The target is a jacalin-type lectin domain-containing protein from Apioideae.

Target sequence: MFKVGPAAKASGSVWDEKGKSEIAQIYIGVYENRFKFIQFLNVENGTTLATSKILGLPCEGGCTFFNTVTLDYPSELITGVSGWYQDHNGSKYLRSISFHTNKTTHGPFNASPVNKGLEQIEFNYQVGSKFHGFFGTYLQNGVESIGIYSKPMEKLTEIVKKT

Starting minibinder: MEEFDITIKNKLPPNAKPSILRAVLKGFDFIIEFIFSNLSIFLDAEDPEFTLKFYQRGDRLYFKLIAKYKEGDKEKEEEFKEKSIKID

Predicted complex (target, then binder):
């Protein structure tokens, strides 16, 4: 099991969805040009739909934008995540995010219009069929960073057991 | 704002057809958007617990949200208006 991302240092509170490899929906809250939170609807043991915690802060007075990503579960699987974040005066914040699957790309979801004059740091983390959950950080003003877990290739002996 | 979590957990129907699963996910989409649009209802709530119930009648999936929470020492249970969607 190994992590892919984030490329830049992150200082926020850590959230960790390690092992949550089956996702049915993703909820994204935006307020005042910031991603406030991400939340996942996970499938547990192939039998139970269960939400993660709110990964970030809720939009207490309502979100400027609220986005729901619905995957065609179980055939549509996460294969990666990409987007942009900015480093501004020691603070980081996510500016754009796309979720990649074996069927399509969901997004980009943008927290604001194209921002001029600020440095944006691109990320593109792809893990293919080895997706094993997301992780990330958030600050008082919203989502800071996101990364992805990759699972090692399965051993041949496990494959042979399924005749 | 203090830490605030919204958690929903539901059993899937055994051997659900893809059309049923898509309808269930549309129900989750509606309910989650409803909850986040109406957070002020729960501003004073302690230990909110949400139950999302689904049932099928004909070619429609019906669903409703039940919220249990505390206000002071009193336990409250609220049932929100039932909705339905067509199963494709």
């Amino acid at each position: 099991m190994f992590k892919v991302g984030p490329a830049a240092k992150a200082s926020g509170s850590v959230w960790d969805e390690k092992g949550k490899s089956e996702i049915a929906q993703i909820y994204i809250g935006v307020y005042e040009n910031r991603f406030k939170f991400i939340q996942f609807l996970n499938v547990e043991n192939g039998t139970t739909l269960a939400t993660s915690k709110i990964l970030g802060l809720p939009c207490e007075g309502g979100c400027t934008f609220f986005n729901t990503v619905t995957l065609d579960y179980p055939s549509e699987l996460i294969t990666g995540v990409s987007g942009w974040y900015q480093d501004h005066n020691g603070s980081k914040y996510l500016r754009s995010i796309s979720f990649h699957t074996n069927k399509t790309t969901h997004g980009p979801f943008n927290a604001s219009p194209v921002n001029k004059g600020l440095e944006q740091i691109e990320f593109n983390y792809q893990v293919g069929s080895k997706f094993h959950g997301f992780f990330g950080t958030y600050l008082q003003n919203g989502v800071e960073s996101i990364g992805i877990y990759s699972k090692p290739m399965e051993k041949l002996t496990e494959i042979v057991k399924k005749t | 704002m203090e830490e605030f979590d919204i958690t929903i957990k539901n059993k899937l129907p055994p051997n659900a057809k893809p059309s049923i699963l898509r309808a269930v996910l549309k129900g989750f989409d509606f309910i989650i958007e409803f909850i986040f649009s109406n957070l002020s209802i729960f501003l004073d709530a302690e230990d909110p617990e949400f139950t999302l119930k689904f049932y099928q009648r004909g070619d429609r999936l019906y669903f409703k949200l039940i919220a249990k929470y505390k206000e002071g020492d009193k336990e409250k249970e609220e049932e929100f208006k039932e909705k339905s969607i067509k199963i494709d």

Every structure and binding effect described here is a computer prediction, not a measurement.

## Trial 1: positions 12 and 21

Swapping L to M at position 12 and L to N at position 21 makes the modelled interaction much weaker. Binder L12 had rested against target T47 and L49, and binder L21 against target Y73. The variant has no reliable placement, so its contacts are unknown. Polar asparagine may be a poor partner for the tyrosine ring.

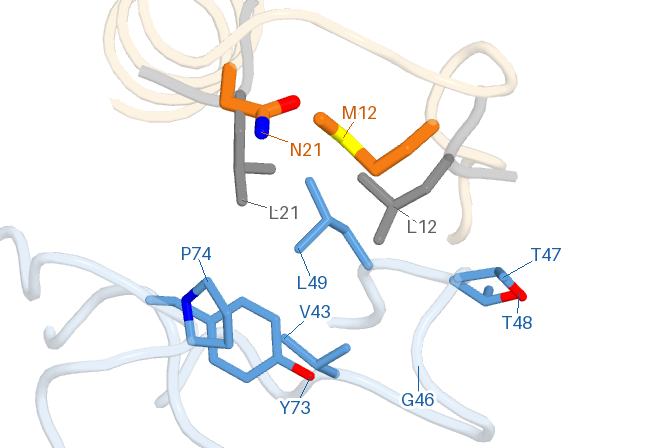
L to M at 12 and L to N at 21 near target T47, L49 and Y73, with old side chains gray, new ones orange and target residues blue. In every panel, a dashed line is a polar contact in that particular model; the discussion ignores those that don't recur across predictions.

## Trial 2: positions 10, 32 and 43

With N to I at position 10, I to A at 32 and L to K at 43, the modelled interaction weakens sharply and the docking becomes uncertain. Originally, binder N10 pairs its backbone with target L49, I32 leans on target Y27 and F66, and L43 meets target E60. Alanine may leave a gap beside the aromatics, but any of the swaps could be responsible.

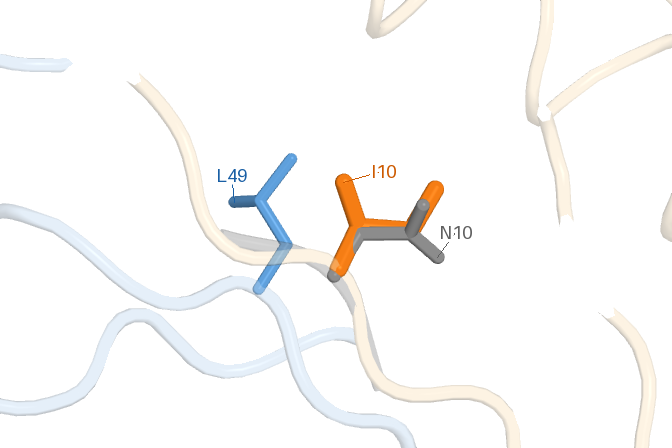
N to I at 10, beside target L49.

## Trial 3: positions 10 and 21

N to A at position 10 plus L to F at 21 gives a stronger modelled interaction and becomes the current lead. Binder A10 keeps the backbone hydrogen bond to target L49. Where leucine reached only target Y73, F21 also covers target A24 and L49. That broader nonpolar contact plausibly helps, although the swaps are not tested separately. Binder K9 loses its salt bridge to target E44.

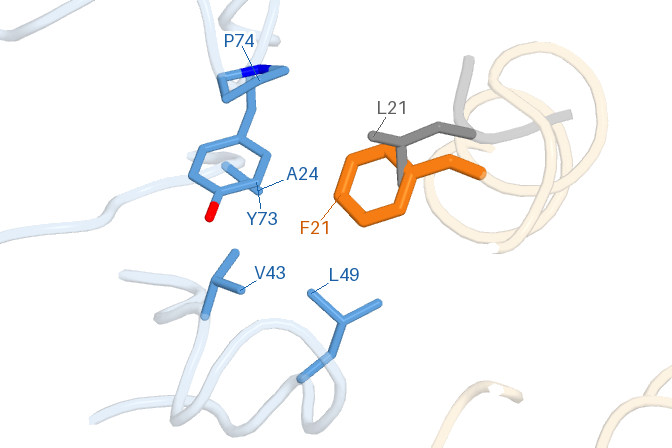
L to F at 21, with target A24, L49 and Y73.

## Trial 4: positions 6, 25 and 32

The swaps are I to R at position 6, L to F at 25 and I to P at 32, and the modelled interaction is far weaker. No dependable complex emerges. In the lead, binder I6 contacts target Q39 and I54, while L25 fits against target A24 and Q25. Phenylalanine could crowd that spot, and proline, lacking a backbone NH, probably disrupts the helix facing target Y27 and F66.

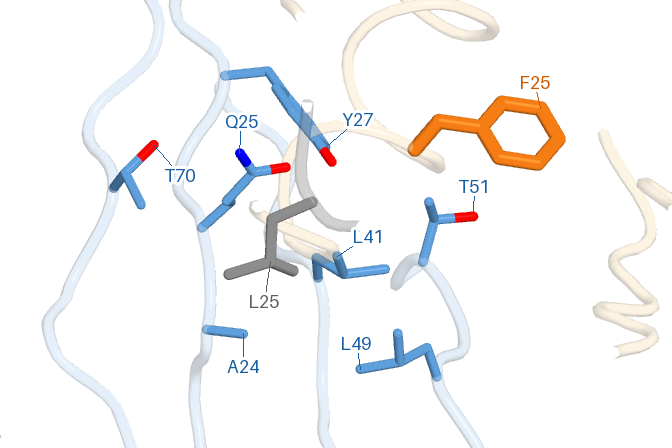
L to F at 25, overlaid on the earlier design's pose, near target A24, Q25 and L49.

## Trial 5: positions 28 and 36

The modelled interaction gets much weaker after F to Y at position 28 and F to R at 36. Binder F28 had nestled against target L41 and L49, and F36 against target F37, I54 and P58. Both patches are nonpolar, so burying a hydroxyl or a charge is likely costly. Without a trustworthy pose, that remains an inference.

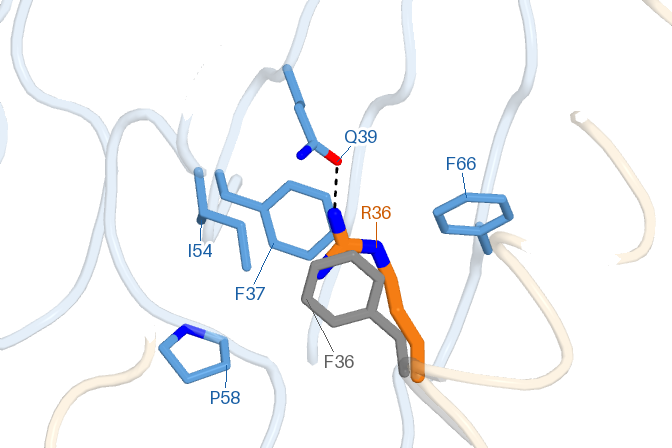
F to R at 36, among target F37, I54 and P58.

## Trial 6: positions 7, 33 and 39

Combining T to Q at position 7, E to Q at 33 and L to Y at 39 strengthens the modelled interaction, and all three carry forward. Binder Y39 keeps leucine's contact with target P58 and extends to E60, perhaps because its ring covers more of that loop. Q33 stays on target F66, now without a charge, and Q7 only grazes target T51. Meanwhile, binder D5 loses its hold on target K53 and I54, and F21 slips off target A24.

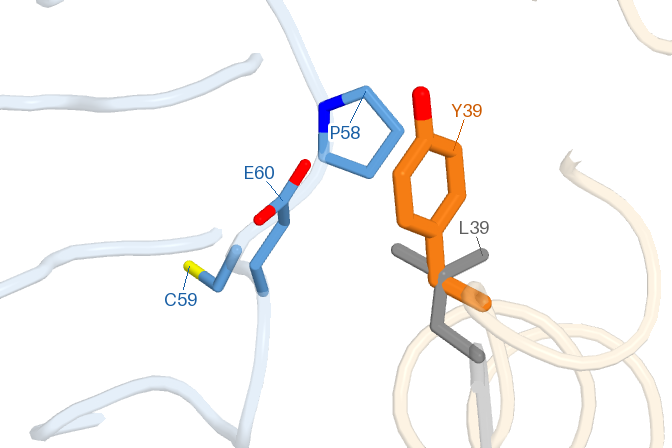
L to Y at 39, beside target P58, C59 and E60.

## Trial 7: positions 10, 12 and 25

A to L at position 10, L to I at 12 and L to N at 25 leave the modelled interaction far weaker, with no convincing binding mode. In the lead, binder residues 10 and 12 make backbone bonds to target L49 and T47. Leucine, like isoleucine earlier, may be too bulky at 10, and asparagine at 25 gives up nonpolar surface against target A24 and Q25.

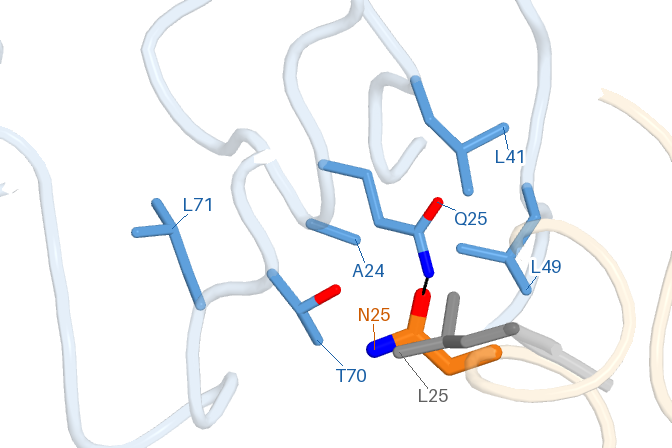
L to N at 25, near target A24, Q25 and T70.

## Trial 8: positions 8, 21 and 25

Here I to W at position 8, F to K at 21 and L to N at 25 greatly weaken the modelled interaction. The binder again cannot be placed reliably. Its I8 had hydrogen-bonded to target T51, a pairing that bulky tryptophan might distort. Lysine and asparagine also put polar groups where binder F21 lay on target L49 and Y73, and L25 on target A24.

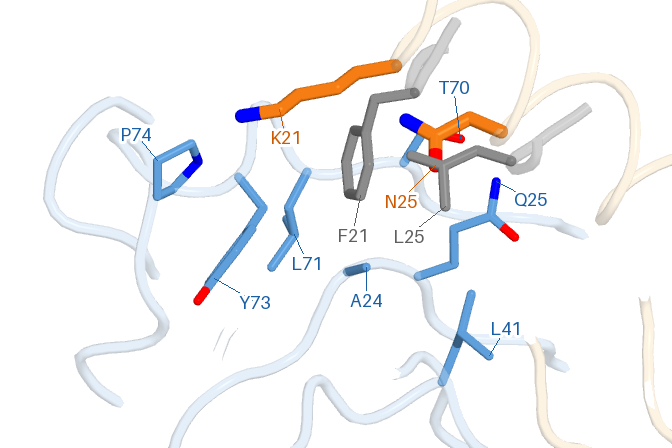
L to N at 25 and F to K at 21, near target A24, Q25 and Y73.

## Trial 9: positions 5 and 12

After D to N at position 5 and L to I at 12, the modelled interaction is stronger, making this the current lead. Binder I12 preserves the backbone bond to target T47 and the packing on T47 and L49, and adds T48. Its branched side chain may suit this strand edge. D5 had only brushed the target, and N5 makes no lasting contact. Isoleucine at 12 is therefore unlikely to explain trial 7 by itself.

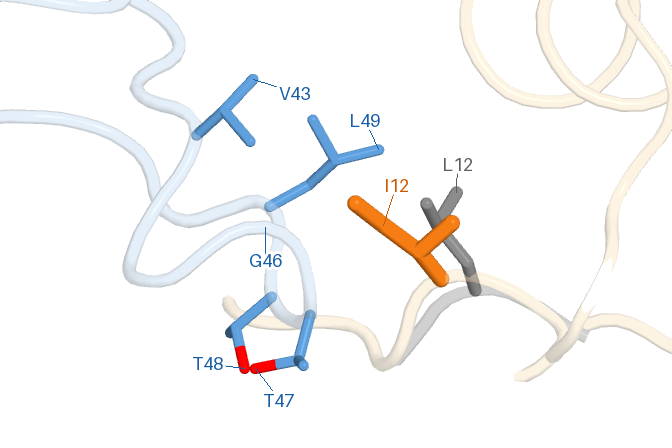
L to I at 12, against target T47, T48 and L49.

## Trial 10: positions 24, 35 and 36

V to M at position 24, I to V at 35 and F to H at 36 make the modelled interaction stronger, and the lead takes on all three. Binder H36 retains the packing on target F37, I54 and P58, adding a hydrogen bond to Q39 and a backbone bond to E60. Unlike arginine, histidine offers polarity in a compact, usually neutral ring, which may explain the fit.

The longer M24 settles onto target L49, which valine hardly reached, while position 35 stays out of contact. Binder F28 and I32 gain target T51, and I6 loses its bond to target Q39. No single swap can be credited.

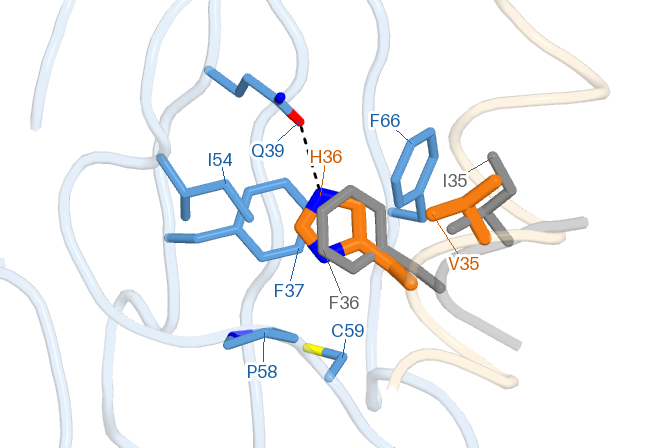
F to H at 36 and I to V at 35, with target F37, Q39, I54 and P58.

## Trial 11: positions 24 and 29

With M to F at position 24 and D to Q at 29, the modelled interaction gets weaker, so the lead stays. Binder F24 only skims target L49, perhaps because a rigid ring cannot adapt as methionine does. Q29 still touches target T68 but lacks aspartate's hydrogen bond. Binder I12 also loses target T48, and H36 loses target P58. Restored contacts from binder I6 and the K9 salt bridge do not compensate.

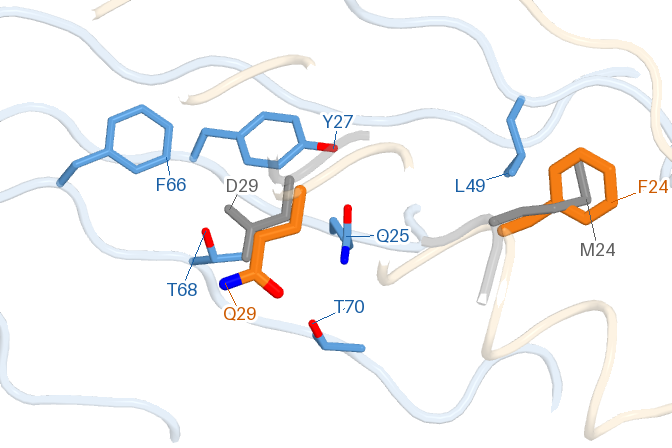
D to Q at 29 and M to F at 24, near target T68 and L49.

## Trial 12: positions 6, 16 and 53

I to P at position 6, A to V at 16 and K to F at 53 leave the modelled interaction about the same, and none is kept. Binder P6 gains a backbone hydrogen bond to target Q39, which isoleucine only grazed. Binder positions 16 and 53 make no steady contact before or after. Gains at binder N5 and H36 may be offset by packing lost at M24, I32 and H36 itself.

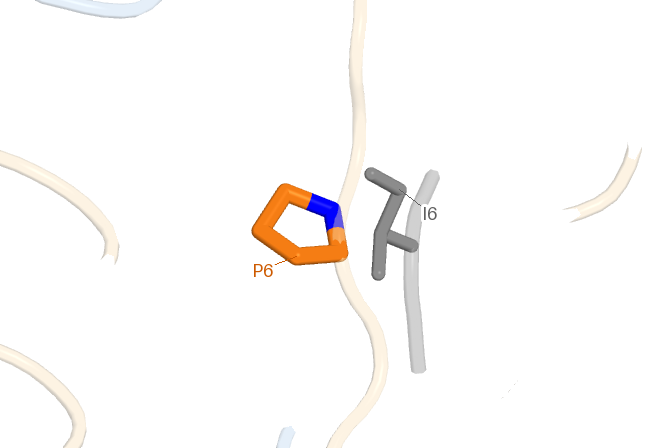
I to P at 6, with no target residue close enough to draw.

## Trial 13: positions 6 and 48

Pairing I to P at position 6 with P to A at 48 barely changes the modelled interaction, and the lead stands. This time binder P6, like isoleucine, only brushes target Q39 and T51, and position 48 remains off the interface. Binder H36 trades target P58 for F66, and M24 loses target L49.

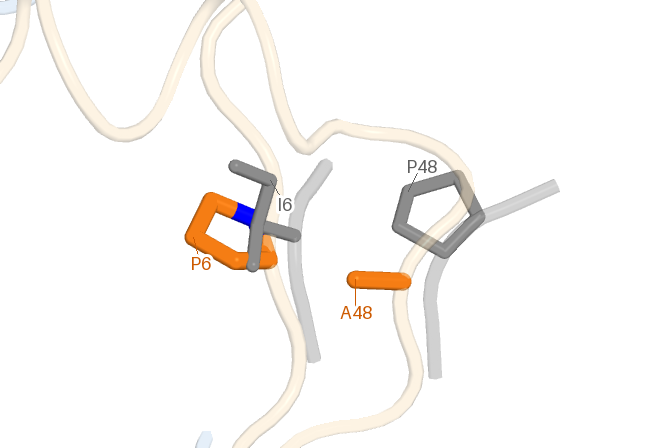
I to P at 6 and P to A at 48, with no target residue within drawing range.

## Trial 14: positions 6 and 62

The modelled interaction holds level with I to P at position 6 and Y to F at 62, so neither is adopted. Binder P6 now bonds through its backbone to target Q39 and T51, and N5 bonds to target I54. Binder position 62 has no stable contact either way. The extra bonds bring no predicted gain, which the contacts do not explain.

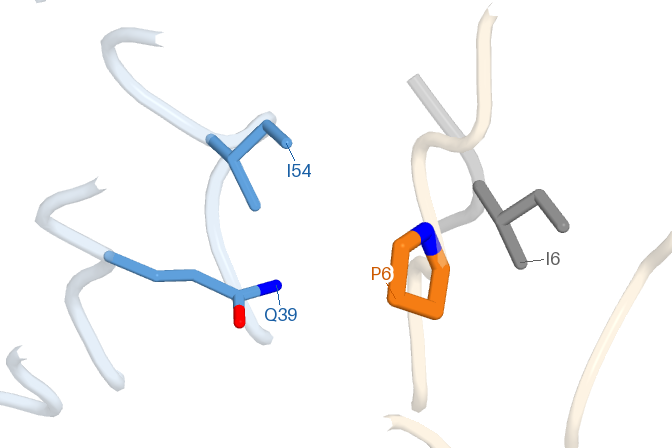
I to P at 6, near target Q39 and I54.

## Trial 15: positions 26 and 32

K to R at position 26 and I to N at 32 produce a similar modelled interaction, leaving the lead unchanged. Either residue at binder position 26 just skims target Q25. Binder N32 keeps target Y27, gives up T51 and F66, and hydrogen-bonds to Q39, while H36 picks up target F66. The new contacts plausibly balance the lost packing.

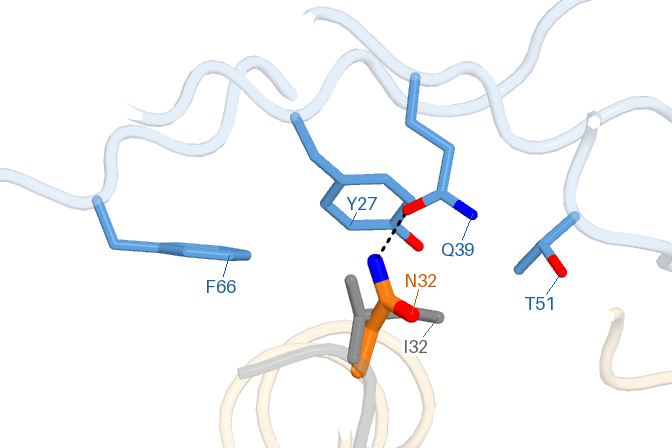
I to N at 32, among target Y27, Q39, T51 and F66.

## What the predictions favor

The best design comes from trial 10 and includes the swaps from trials 3, 6 and 9. Its modelled interaction is far stronger than the starting binder's, with a confidently predicted interface.

Final sequence: MEEFNIQIKAKIPPNAKPSIFRAMLKGFDFIIQFVHSNYSIFLDAEDPEFTLKFYQRGDRLYFKLIAKYKEGDKEKEEEFKEKSIKID

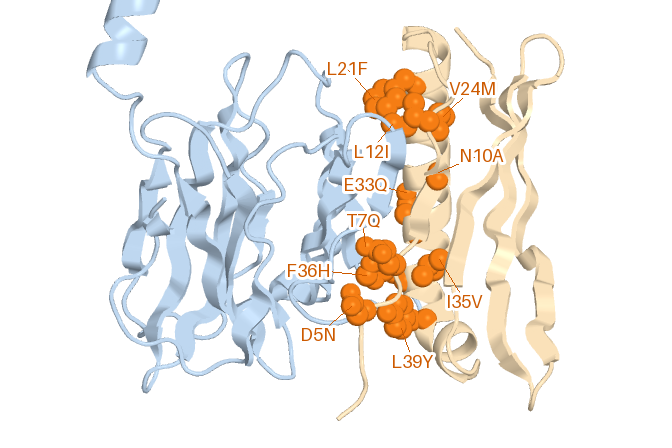
The final complex, with the target pale blue, the binder pale orange and side chains that differ from the start as orange spheres.

The predictions favor a binder strand whose positions 8, 10 and 12 pair backbones with target T51, L49 and T47, with small alanine at 10 and isoleucine at 12. Alongside it, they favor a nonpolar helix face of F21, M24, L25 and F28, covering target L49, L41, A24 and Y73.

Further along the helix, the preferred pattern is D29 bonding to target T68, isoleucine or asparagine at 32 against target Y27, and H36 combining ring packing with a bond to target Q39. Binder Y39 meets target P58 and E60, while S37 and S40 bond to the same loop.

The likely things to avoid are bulk at binder position 10, polar residues at 21 or 25, phenylalanine at 24 or 25, a hydroxyl at 28, alanine or proline at 32, and arginine at 36. Each was tried only alongside other swaps, so these cautions are provisional.